# Fitting a nanobody to a ribonuclease HI family protein

This site poses a problem of mixed chemistry. Its helices expose leucines among glutamines, threonines and charged residues, with strands alongside, so a binder has to cover greasy patches without stranding the polar groups between them. The target was a bacterial ribonuclease HI family protein, and the binder a 119-residue nanobody. All structures and binding effects here were computed, not measured, and may be mistaken.

Target sequence: MVLFCDGASRGNPGPGAYGYVLYHNEEIVFEEGQCLGTVTNNTAEYQGLIKGLASALKHGATAITVKSDSELMVRQLNGIYKVKAPHIQLLFQEAKTLLREFKSIEILHIRREQNKKADALCNQALDKF

Starting nanobody: QVQLVESGGGLVQAGGSLRLSCTASGRTSSRYVMAWFRQAPGKEREFLATVLERSGSPYYMDSVKGRFTISRDKGKNTVYLQMDSLKPEDTAVYYCTALDLGFGNKIYWGQGTQVTVSS

The predicted pose of the binder on its target:
């Protein structure tokens, strides 16, 4: 399956939300956007990943391609950047544990223009709140 | 609004054991991750161990793996750190944390408990 995930905040920290879209064979299996309260951008990004990975496992995925426009998170997950903030260290470990449940994993950085659906879910959640 | 109270610290000889506990009280969300950190004199705060929210399984940093055991009470309000084969370099203030995975994603810290390991 392919997971597009995103997180947004209006301020850093500020009102935030996560969004994700889960695809199987280019068809949407599930999508979700939800408010997170006052969070940083990085926290929102990790929550989009965590919620999306959990949804993929619930929908029976054994292989996952993750696409995120957060270069920071992608580099942290691929072992290139060190995670220093305590709350991100905990979110990082939750994400890594979910990833280990898949038989095959790929984590890719994409540009914001390629993540419009997940971004729209974040903004829709924030606009309703 | 979440209060964390650590206990069980103290002075112990090298090779000895201590069991730390941490109880969360106050209003919490339905989901949170509890973890242990420590800070030795003159060093940065170090993440040690956590109970992973999704699986309930423990996770350990290499520095303590095999010597420390994290566990959680069935009510999820109390977490324990069993510390065995203690070394002088384990001397530090040990902090309990709770990360609220619900609204706000706030991290809460206890006041810390001193562990001193004598040679």
């Amino acid at each position: 399956m392919v997971l597009f995930c995103d997180g947004a905040s209006r301020g850093n920290p500020g009102p935030g939300a996560y969004g994700y879209v889960l695809y199987h064979n280019e068809e949407i299996v599930f999508e979700e956007g939800q408010c997170l309260g006052t969070v940083t951008n990085n926290t929102a990004e990790y929550q989009g990943l965590i919620k999306g990975l959990a949804s993929a496992l619930k929908h029976g995925a054994t292989a996952i391609t993750v696409k995120s426009d957060s270069e920071l998170m992608v580099r942290q997950l691929n072992g290139i950047y060190k995670v220093k903030a305590p709350h991100i260290q905990l979110l990082f470990q939750e994400a890594k544990t979910l990833l280990r449940e898949f038989k095959s994993i790929e984590i890719l950085h994409i540009r914001r223009e390629q993540n419009k659906k997940a971004d729209a879910l974040c903004n829709q959640a924030l606009d309703k709140f | 609004q979440v209060q964390l109270v650590e206990s069980g610290g103290g002075l112990v000889q090298a090779g000895g054991s201590l069991r730390l506990s941490c109880t969360a009280s106050g209003r919490t969300s339905s989901r949170y991750v509890m973890a242990w950190f420590r800070q030795a004199p003159g060093k940065e705060r170090e993440f040690l161990a956590t109970v992973l929210e999704r699986s309930g399984s423990p996770y350990y940093m290499d520095s303590v793996k095999g010597r420390f055991t994290i566990s959680r009470d069935k009510g999820k309000n109390t977490v324990y750190l069993q510390m065995d084969s203690l070394k002088p370099e384990d001397t530090a203030v040990y902090y309990c944390t709770a990360l609220d995975l619900g609204f706000g994603n706030k991290i809460y810290w206890g006041q810390g408990t001193q562990v001193t390991v004598s040679s």

Numbering runs sequentially along each chain, not by an antibody scheme. Replacements were always in the binder, and each round was built on the best design so far, called the reference.

## Round 1: T97H+L101Y+N105D

In the binder's CDR3, T97 grazed target L90, L101's backbone hydrogen-bonded to target Q47, and N105 touched target T43 and hydrogen-bonded to Q47.

When it came to this variant, predicted binding got worse. No reliable pose emerged, leaving the cause open.

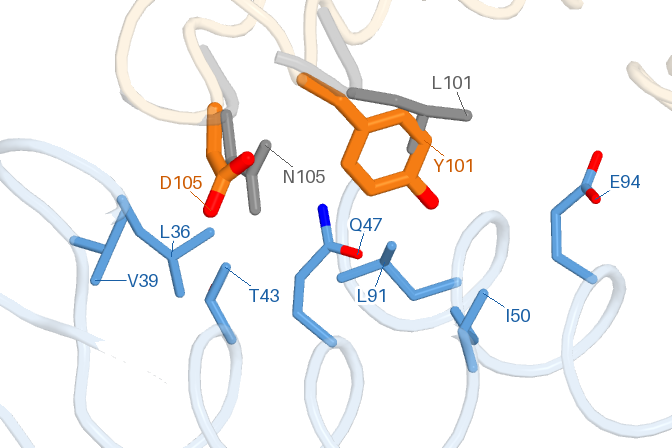
N105D and L101Y overlaid on the earlier pose near target T43, Q47 and L91, with old side chains gray, new ones orange and target residues blue. Here and below, any dashes link polar atoms that lie close in one sampled model; only those that persist from model to model count as bonds in the text.

## Round 2: L52M+I107L

Binder L52, in CDR2, lay against target Q93, E94 and T97, while I107, in CDR3, rested on target P86 and H87.

The computed verdict was a greatly improved binder, which became the reference. M52 kept Q93 and T97 but left E94, and L107 kept the same partners. Better hydrophobic fit is plausible, though the contacts do not explain so large a gain.

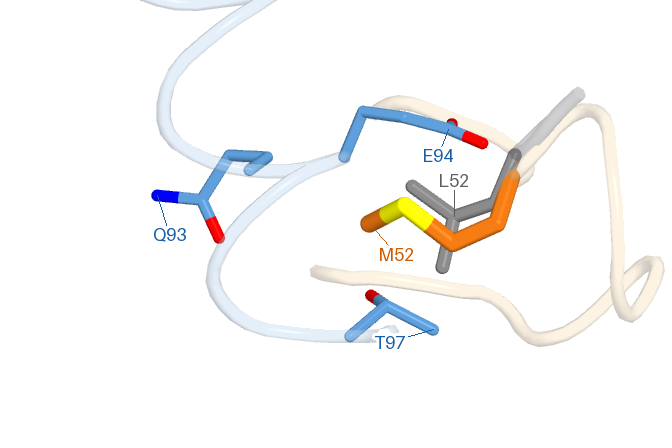
L52M beside target Q93, E94 and T97.

## Round 3: R54K+L107Y

Binder R54, in CDR2, touched target L98 and formed a salt bridge with target E101. Binder L107 covered target P86 and H87.

The variant showed sharply reduced predicted binding and could not be placed with confidence. Lysine preserves the charge but not arginine's hydrogen-bonding geometry, and tyrosine adds bulk. Either might have mattered.

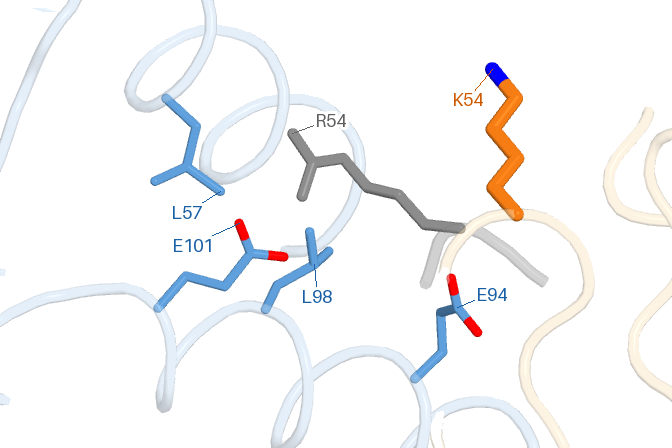
R54K overlaid on the earlier pose near target L98 and E101.

## Round 4: E53D+R54K+L107W

Binder E53, in CDR2, made a backbone hydrogen bond to target E94, despite their like charges. R54 still paired with target E101, and L107 met target P86 and H87.

With these installed, the binder was predicted to be far inferior, again without a trustworthy pose. Rounds 3 and 4 shared both R54K and an aromatic at 107, so those suspects could not be separated.

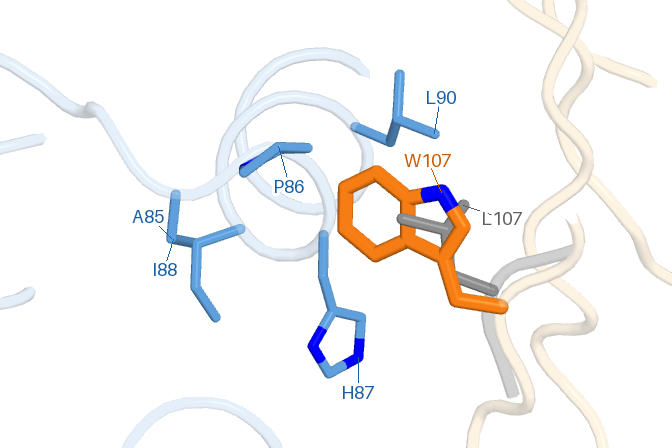
L107W overlaid on the earlier pose near target P86, H87 and L90.

## Round 5: V33I+M52N+Y59S

Binder V33, in CDR1, only brushed target L90 and E94. In CDR2, M52 lay on target Q93 and T97, and Y59 on Q93.

Benchmarked against the reference, the variant ranked higher for predicted binding and replaced it. I33 packed against target E94, N52 hydrogen-bonded to it, and S59 hydrogen-bonded to target Q93, T97 and R100. Binder E53 lost both its bond and its charge conflict with E94, and R54 left target L98. Small polar groups probably suited this polar stretch of helix, though credit belongs to the set.

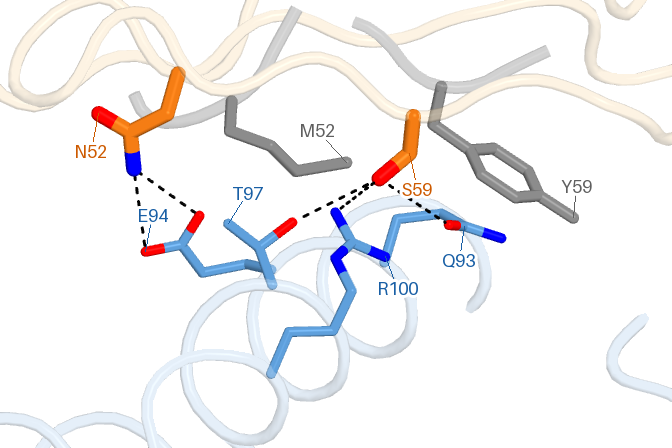
Y59S and M52N with target Q93, E94, T97 and R100.

## Round 6: P58T+N105S

The backbone of binder P58, in CDR2, hydrogen-bonded to target R100. Binder N105 now touched target V39, T43 and Q47, its backbone bonding to target H87.

With this pair, modelled binding got better, and both were carried forward. T58 kept the R100 bond. S105 kept the backbone bond and added hydrogen bonds to Q47 and H87, while binder L101's backbone gained target K51 and S59 packed less against target Q93. A compact hydroxyl bridging two polar residues may have seated CDR3 better, but T58 could also have contributed.

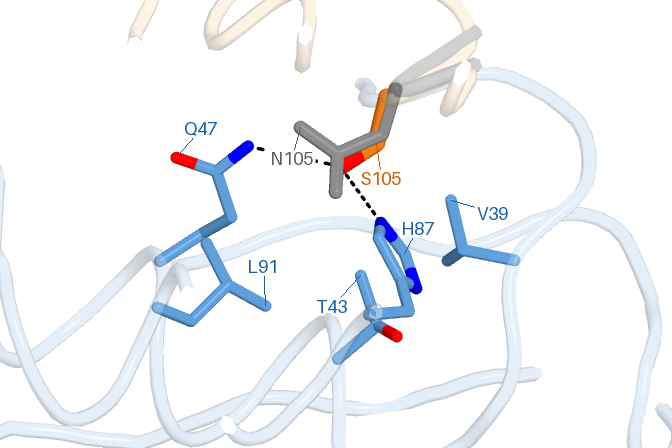
N105S among target T43, Q47 and H87.

## Round 7: T58M+F103L+S105G

Binder T58 held target R100 through its backbone. In CDR3, F103 spread over target C35, L36, G37 and F129, and S105 linked target Q47 and H87.

The predicted verdict was an impaired binder. M58 kept its backbone bond, but L103 merely grazed L36, G105 lost serine's hydrogen bonds, and binder L99 left H87. Removing both a broad ring and a hydroxyl probably loosened CDR3.

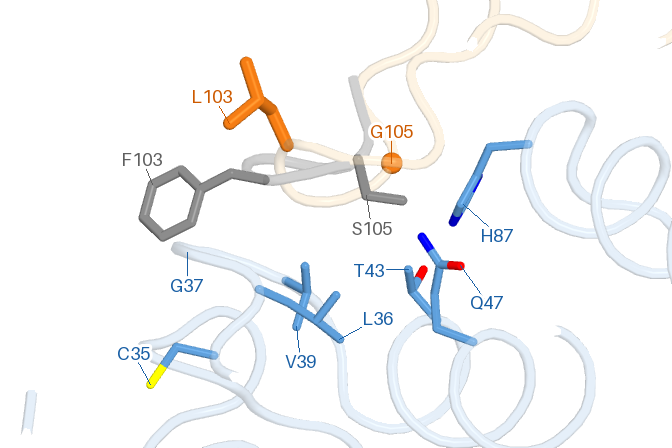
F103L and S105G near target L36, G37, Q47 and H87.

## Round 8: S59R+L101V

Binder S59 hydrogen-bonded to target Q93, and L101's backbone to target Q47 and K51.

The variant showed reduced binding in the prediction. R59 kept the Q93 bond and reached target K96 and T97, but brought positive charge near target R100. V101 lost K51, and neighbouring CDR3 contacts thinned. Repulsion or a shifted loop could have outweighed the added packing.

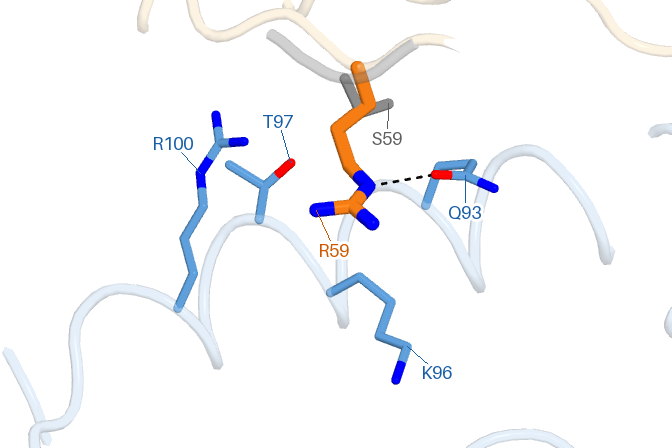
S59R beside target Q93, K96, T97 and R100.

## Round 9: A35S+G102L+S105T

Binder A35, in CDR1, sat on target L90. G102, in CDR3, skimmed target L36 and Q47, and S105 bonded to target Q47 and H87.

With these installed, the binder was expected to be much inferior. S35 stayed on L90 and L102 made only glancing contact. T105 kept Q47 and packed on target T43 and L91, but lost its H87 bonds. Other CDR3 contacts also disappeared, suggesting that the added bulk displaced the loop.

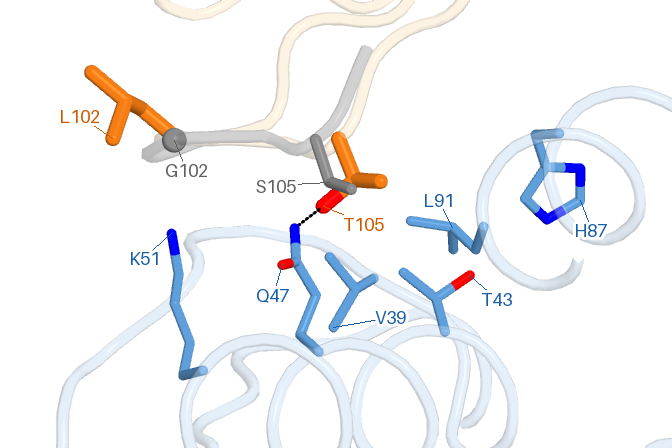
S105T and G102L near target Q47, K51, H87 and L91.

## Round 10: T50L+S59Q

In the binder's CDR2, T50 lightly touched target L90 and Q93, and S59 hydrogen-bonded to Q93.

Against the reference, this variant ranked lower for computed binding. Yet both new residues packed on Q93, and Q59 hydrogen-bonded to both Q93 and target R100. The contacts did not explain the decline.

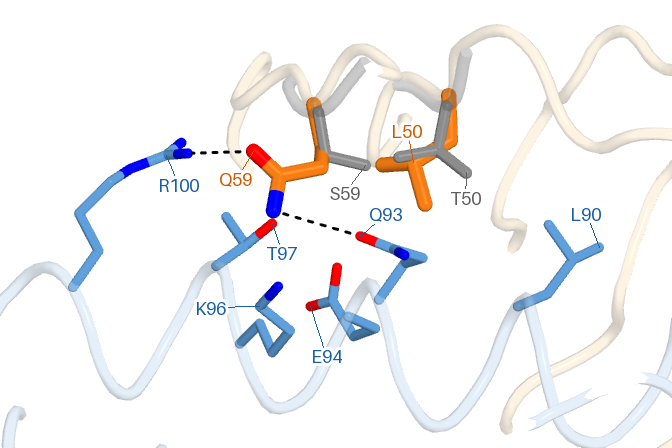
S59Q and T50L around target L90, Q93 and R100.

## Round 11: S59N+L101E+F103L

Binder S59 bonded to target Q93, L101's backbone engaged target Q47 and K51, and F103 covered target C35 to G37 and F129.

Here, predicted binding got much worse. N59 added hydrogen bonds along the helix, but E101 lost K51 and placed negative charge near target E94. L103 again barely reached target L36, and binder S105 let go of target H87. The damage probably lay in CDR3.

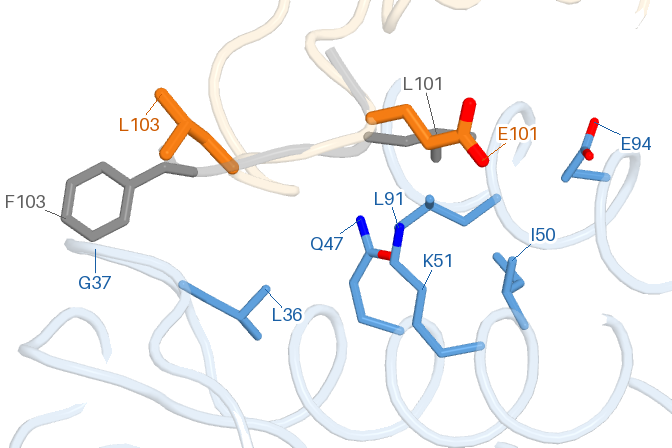
L101E and F103L near target L36, Q47, K51 and E94.

## Round 12: S59Y+S105N

Both replacements restored starting residues, where binder S59 bonded to target Q93 and S105 to target Q47 and H87.

The modelled verdict was an impaired binder. Y59 leaned on Q93 without a hydrogen bond. N105 kept its H87 bonds but only packed on Q47 and target T43, and binder L101 lost target K51. Together, the serines apparently fitted these polar partners better.

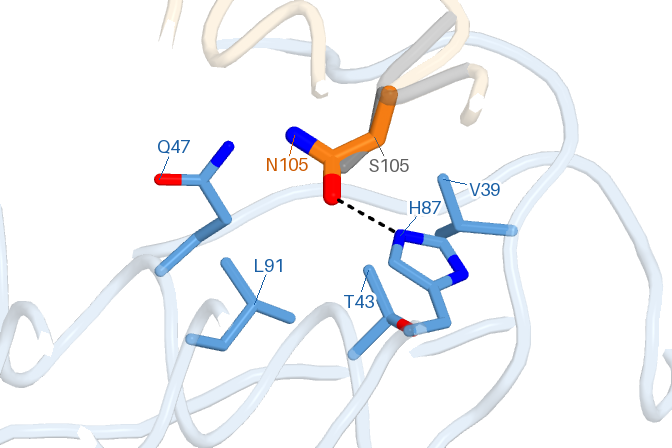
S105N among target T43, Q47 and H87.

## Round 13: S57L+G102L

Binder S57, in CDR2, grazed target T97, and G102 grazed target L36 and Q47.

The variant showed weaker predicted binding. L57 packed on target T97 and E101, but L102 gained nothing, binder F103 lost target C35 and F129, and binder L99 lost target H87. As in round 9, glycine's flexibility may have been needed to position the neighbouring ring.

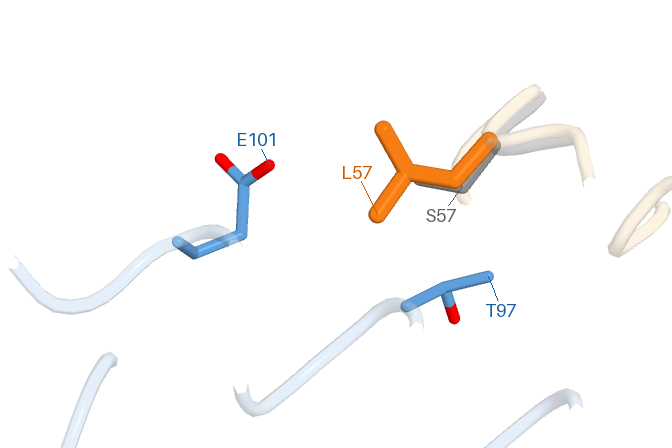
S57L beside target T97 and E101.

## Round 14: S59Y+S105G

Binder S59 again started out bonded to target Q93, and S105 to target Q47 and H87.

With this pair installed, the binder was predicted to be far inferior. Y59 packed on Q93 and target R100, while G105 made no hydrogen bonds. Only position 105 differed from round 12, so the steeper fall suggested that a polar side chain there was valuable.

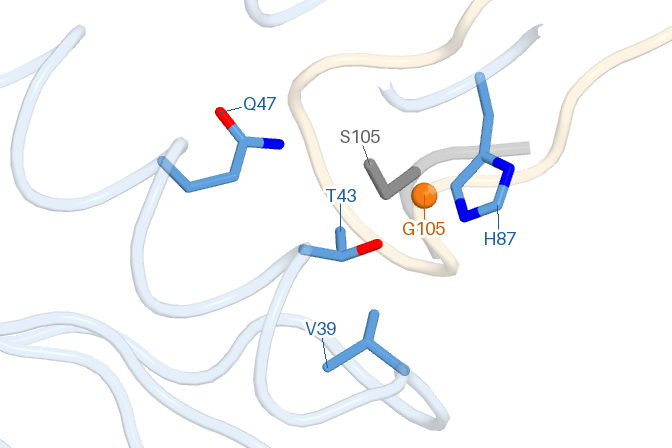
S105G near target T43, Q47 and H87.

## Round 15: I33K+T97Y+G102W

Binder I33 rested on target E94, binder T97 skimmed target L90, and G102 brushed target L36 and Q47.

Benchmarked against the reference, the variant ranked far lower for predicted binding, with no dependable pose. Lysine might in principle pair with E94, but two large aromatics replacing small residues could have crowded the interface.

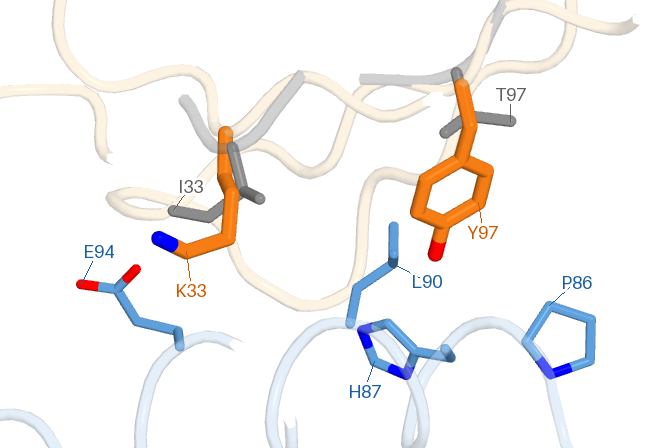
I33K and T97Y overlaid on the earlier pose near target H87, L90 and E94.

## Round 16: A35L+G104K

Binder A35 touched target L90, and G104, in CDR3, made a backbone-to-backbone hydrogen bond with target L36.

For this pair, computed binding got much worse, and the pose was uncertain. Both sites may have lacked room for a long side chain.

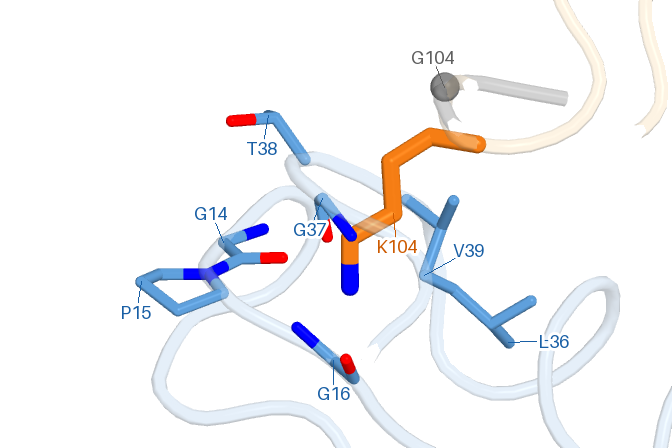
G104K overlaid on the earlier pose near target L36, G37 and T38.

## Round 17: F103L+G104Y+S105Y

Binder F103 covered the target's strand and F129, G104 bonded to target L36's backbone, and S105 joined target Q47 and H87.

The predicted verdict was a severely impaired binder. Y104 touched target T38, and Y105 packed widely and bonded to Q47. However, L103 barely made contact, the L36 and H87 bonds vanished, and binder L101 lost its backbone bonds. New packing apparently could not repay the lost loop geometry.

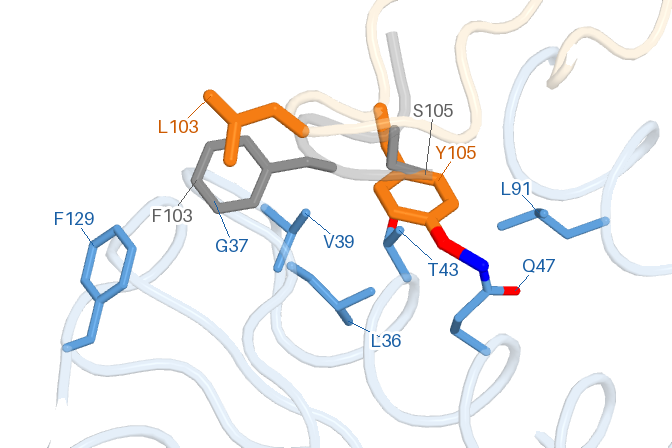
S105Y and F103L near target L36, V39, Q47 and F129.

## Round 18: N52R+G102L+L107R

Binder N52 hydrogen-bonded to target E94, G102 skimmed target L36 and Q47, and L107 lay on target P86 and H87.

The variant showed greatly reduced predicted binding and no convincing pose. Charge on the proline patch may have hurt, though G102L had also featured in earlier declines.

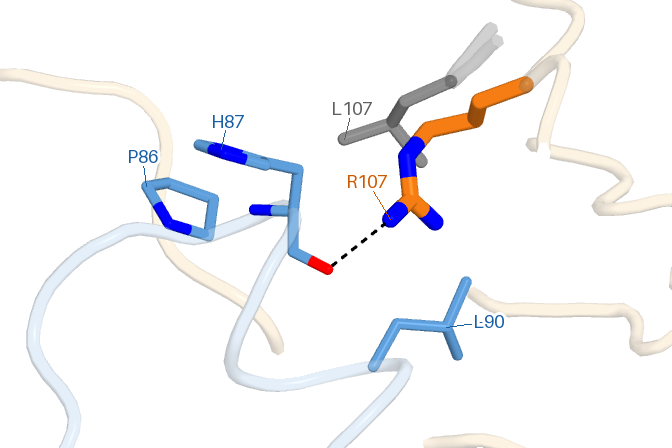
L107R overlaid on the earlier pose near target P86, H87 and L90.

## What the predictions favor

The best design came from round 6 and carried V33I+L52N+P58T+Y59S+N105S+I107L. It was predicted to bind far better than the start, with a confidently modelled interface.

Final nanobody: QVQLVESGGGLVQAGGSLRLSCTASGRTSSRYIMAWFRQAPGKEREFLATVNERSGSTSYMDSVKGRFTISRDKGKNTVYLQMDSLKPEDTAVYYCTALDLGFGSKLYWGQGTQVTVSS

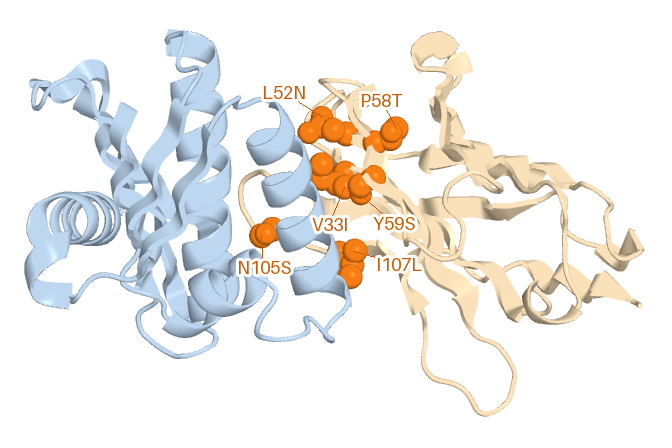
The final complex, with the target pale blue, the binder pale orange and side chains that differ from the start as orange spheres.

Most replacements were tested in groups, so individual preferences are inferences. The predictions favor hydrophobic cover for target P86, H87, L90 and L91, supplied by binder A35, L99 and L107 and framework residues F37, F47 and W109. Along the polar stretch of that helix, they favor I33 and a neutral N52 against target E94, a small S59 at target Q93, and position 58's backbone at target R100.

In CDR3, they favor an aromatic F103 over target C35 to G37 and F129, glycines at 102 and 104, L101 with its backbone bonded to target Q47 and K51, and serine at 105 between target Q47 and H87. They argue against bulk at binder 35, 97, 102 or 104, aromatic or charged residues at 107, positive charge near target R100, and negative charge near target E94. Extra contacts were not favored when they cost the CDR3 loop its hydrogen bonds.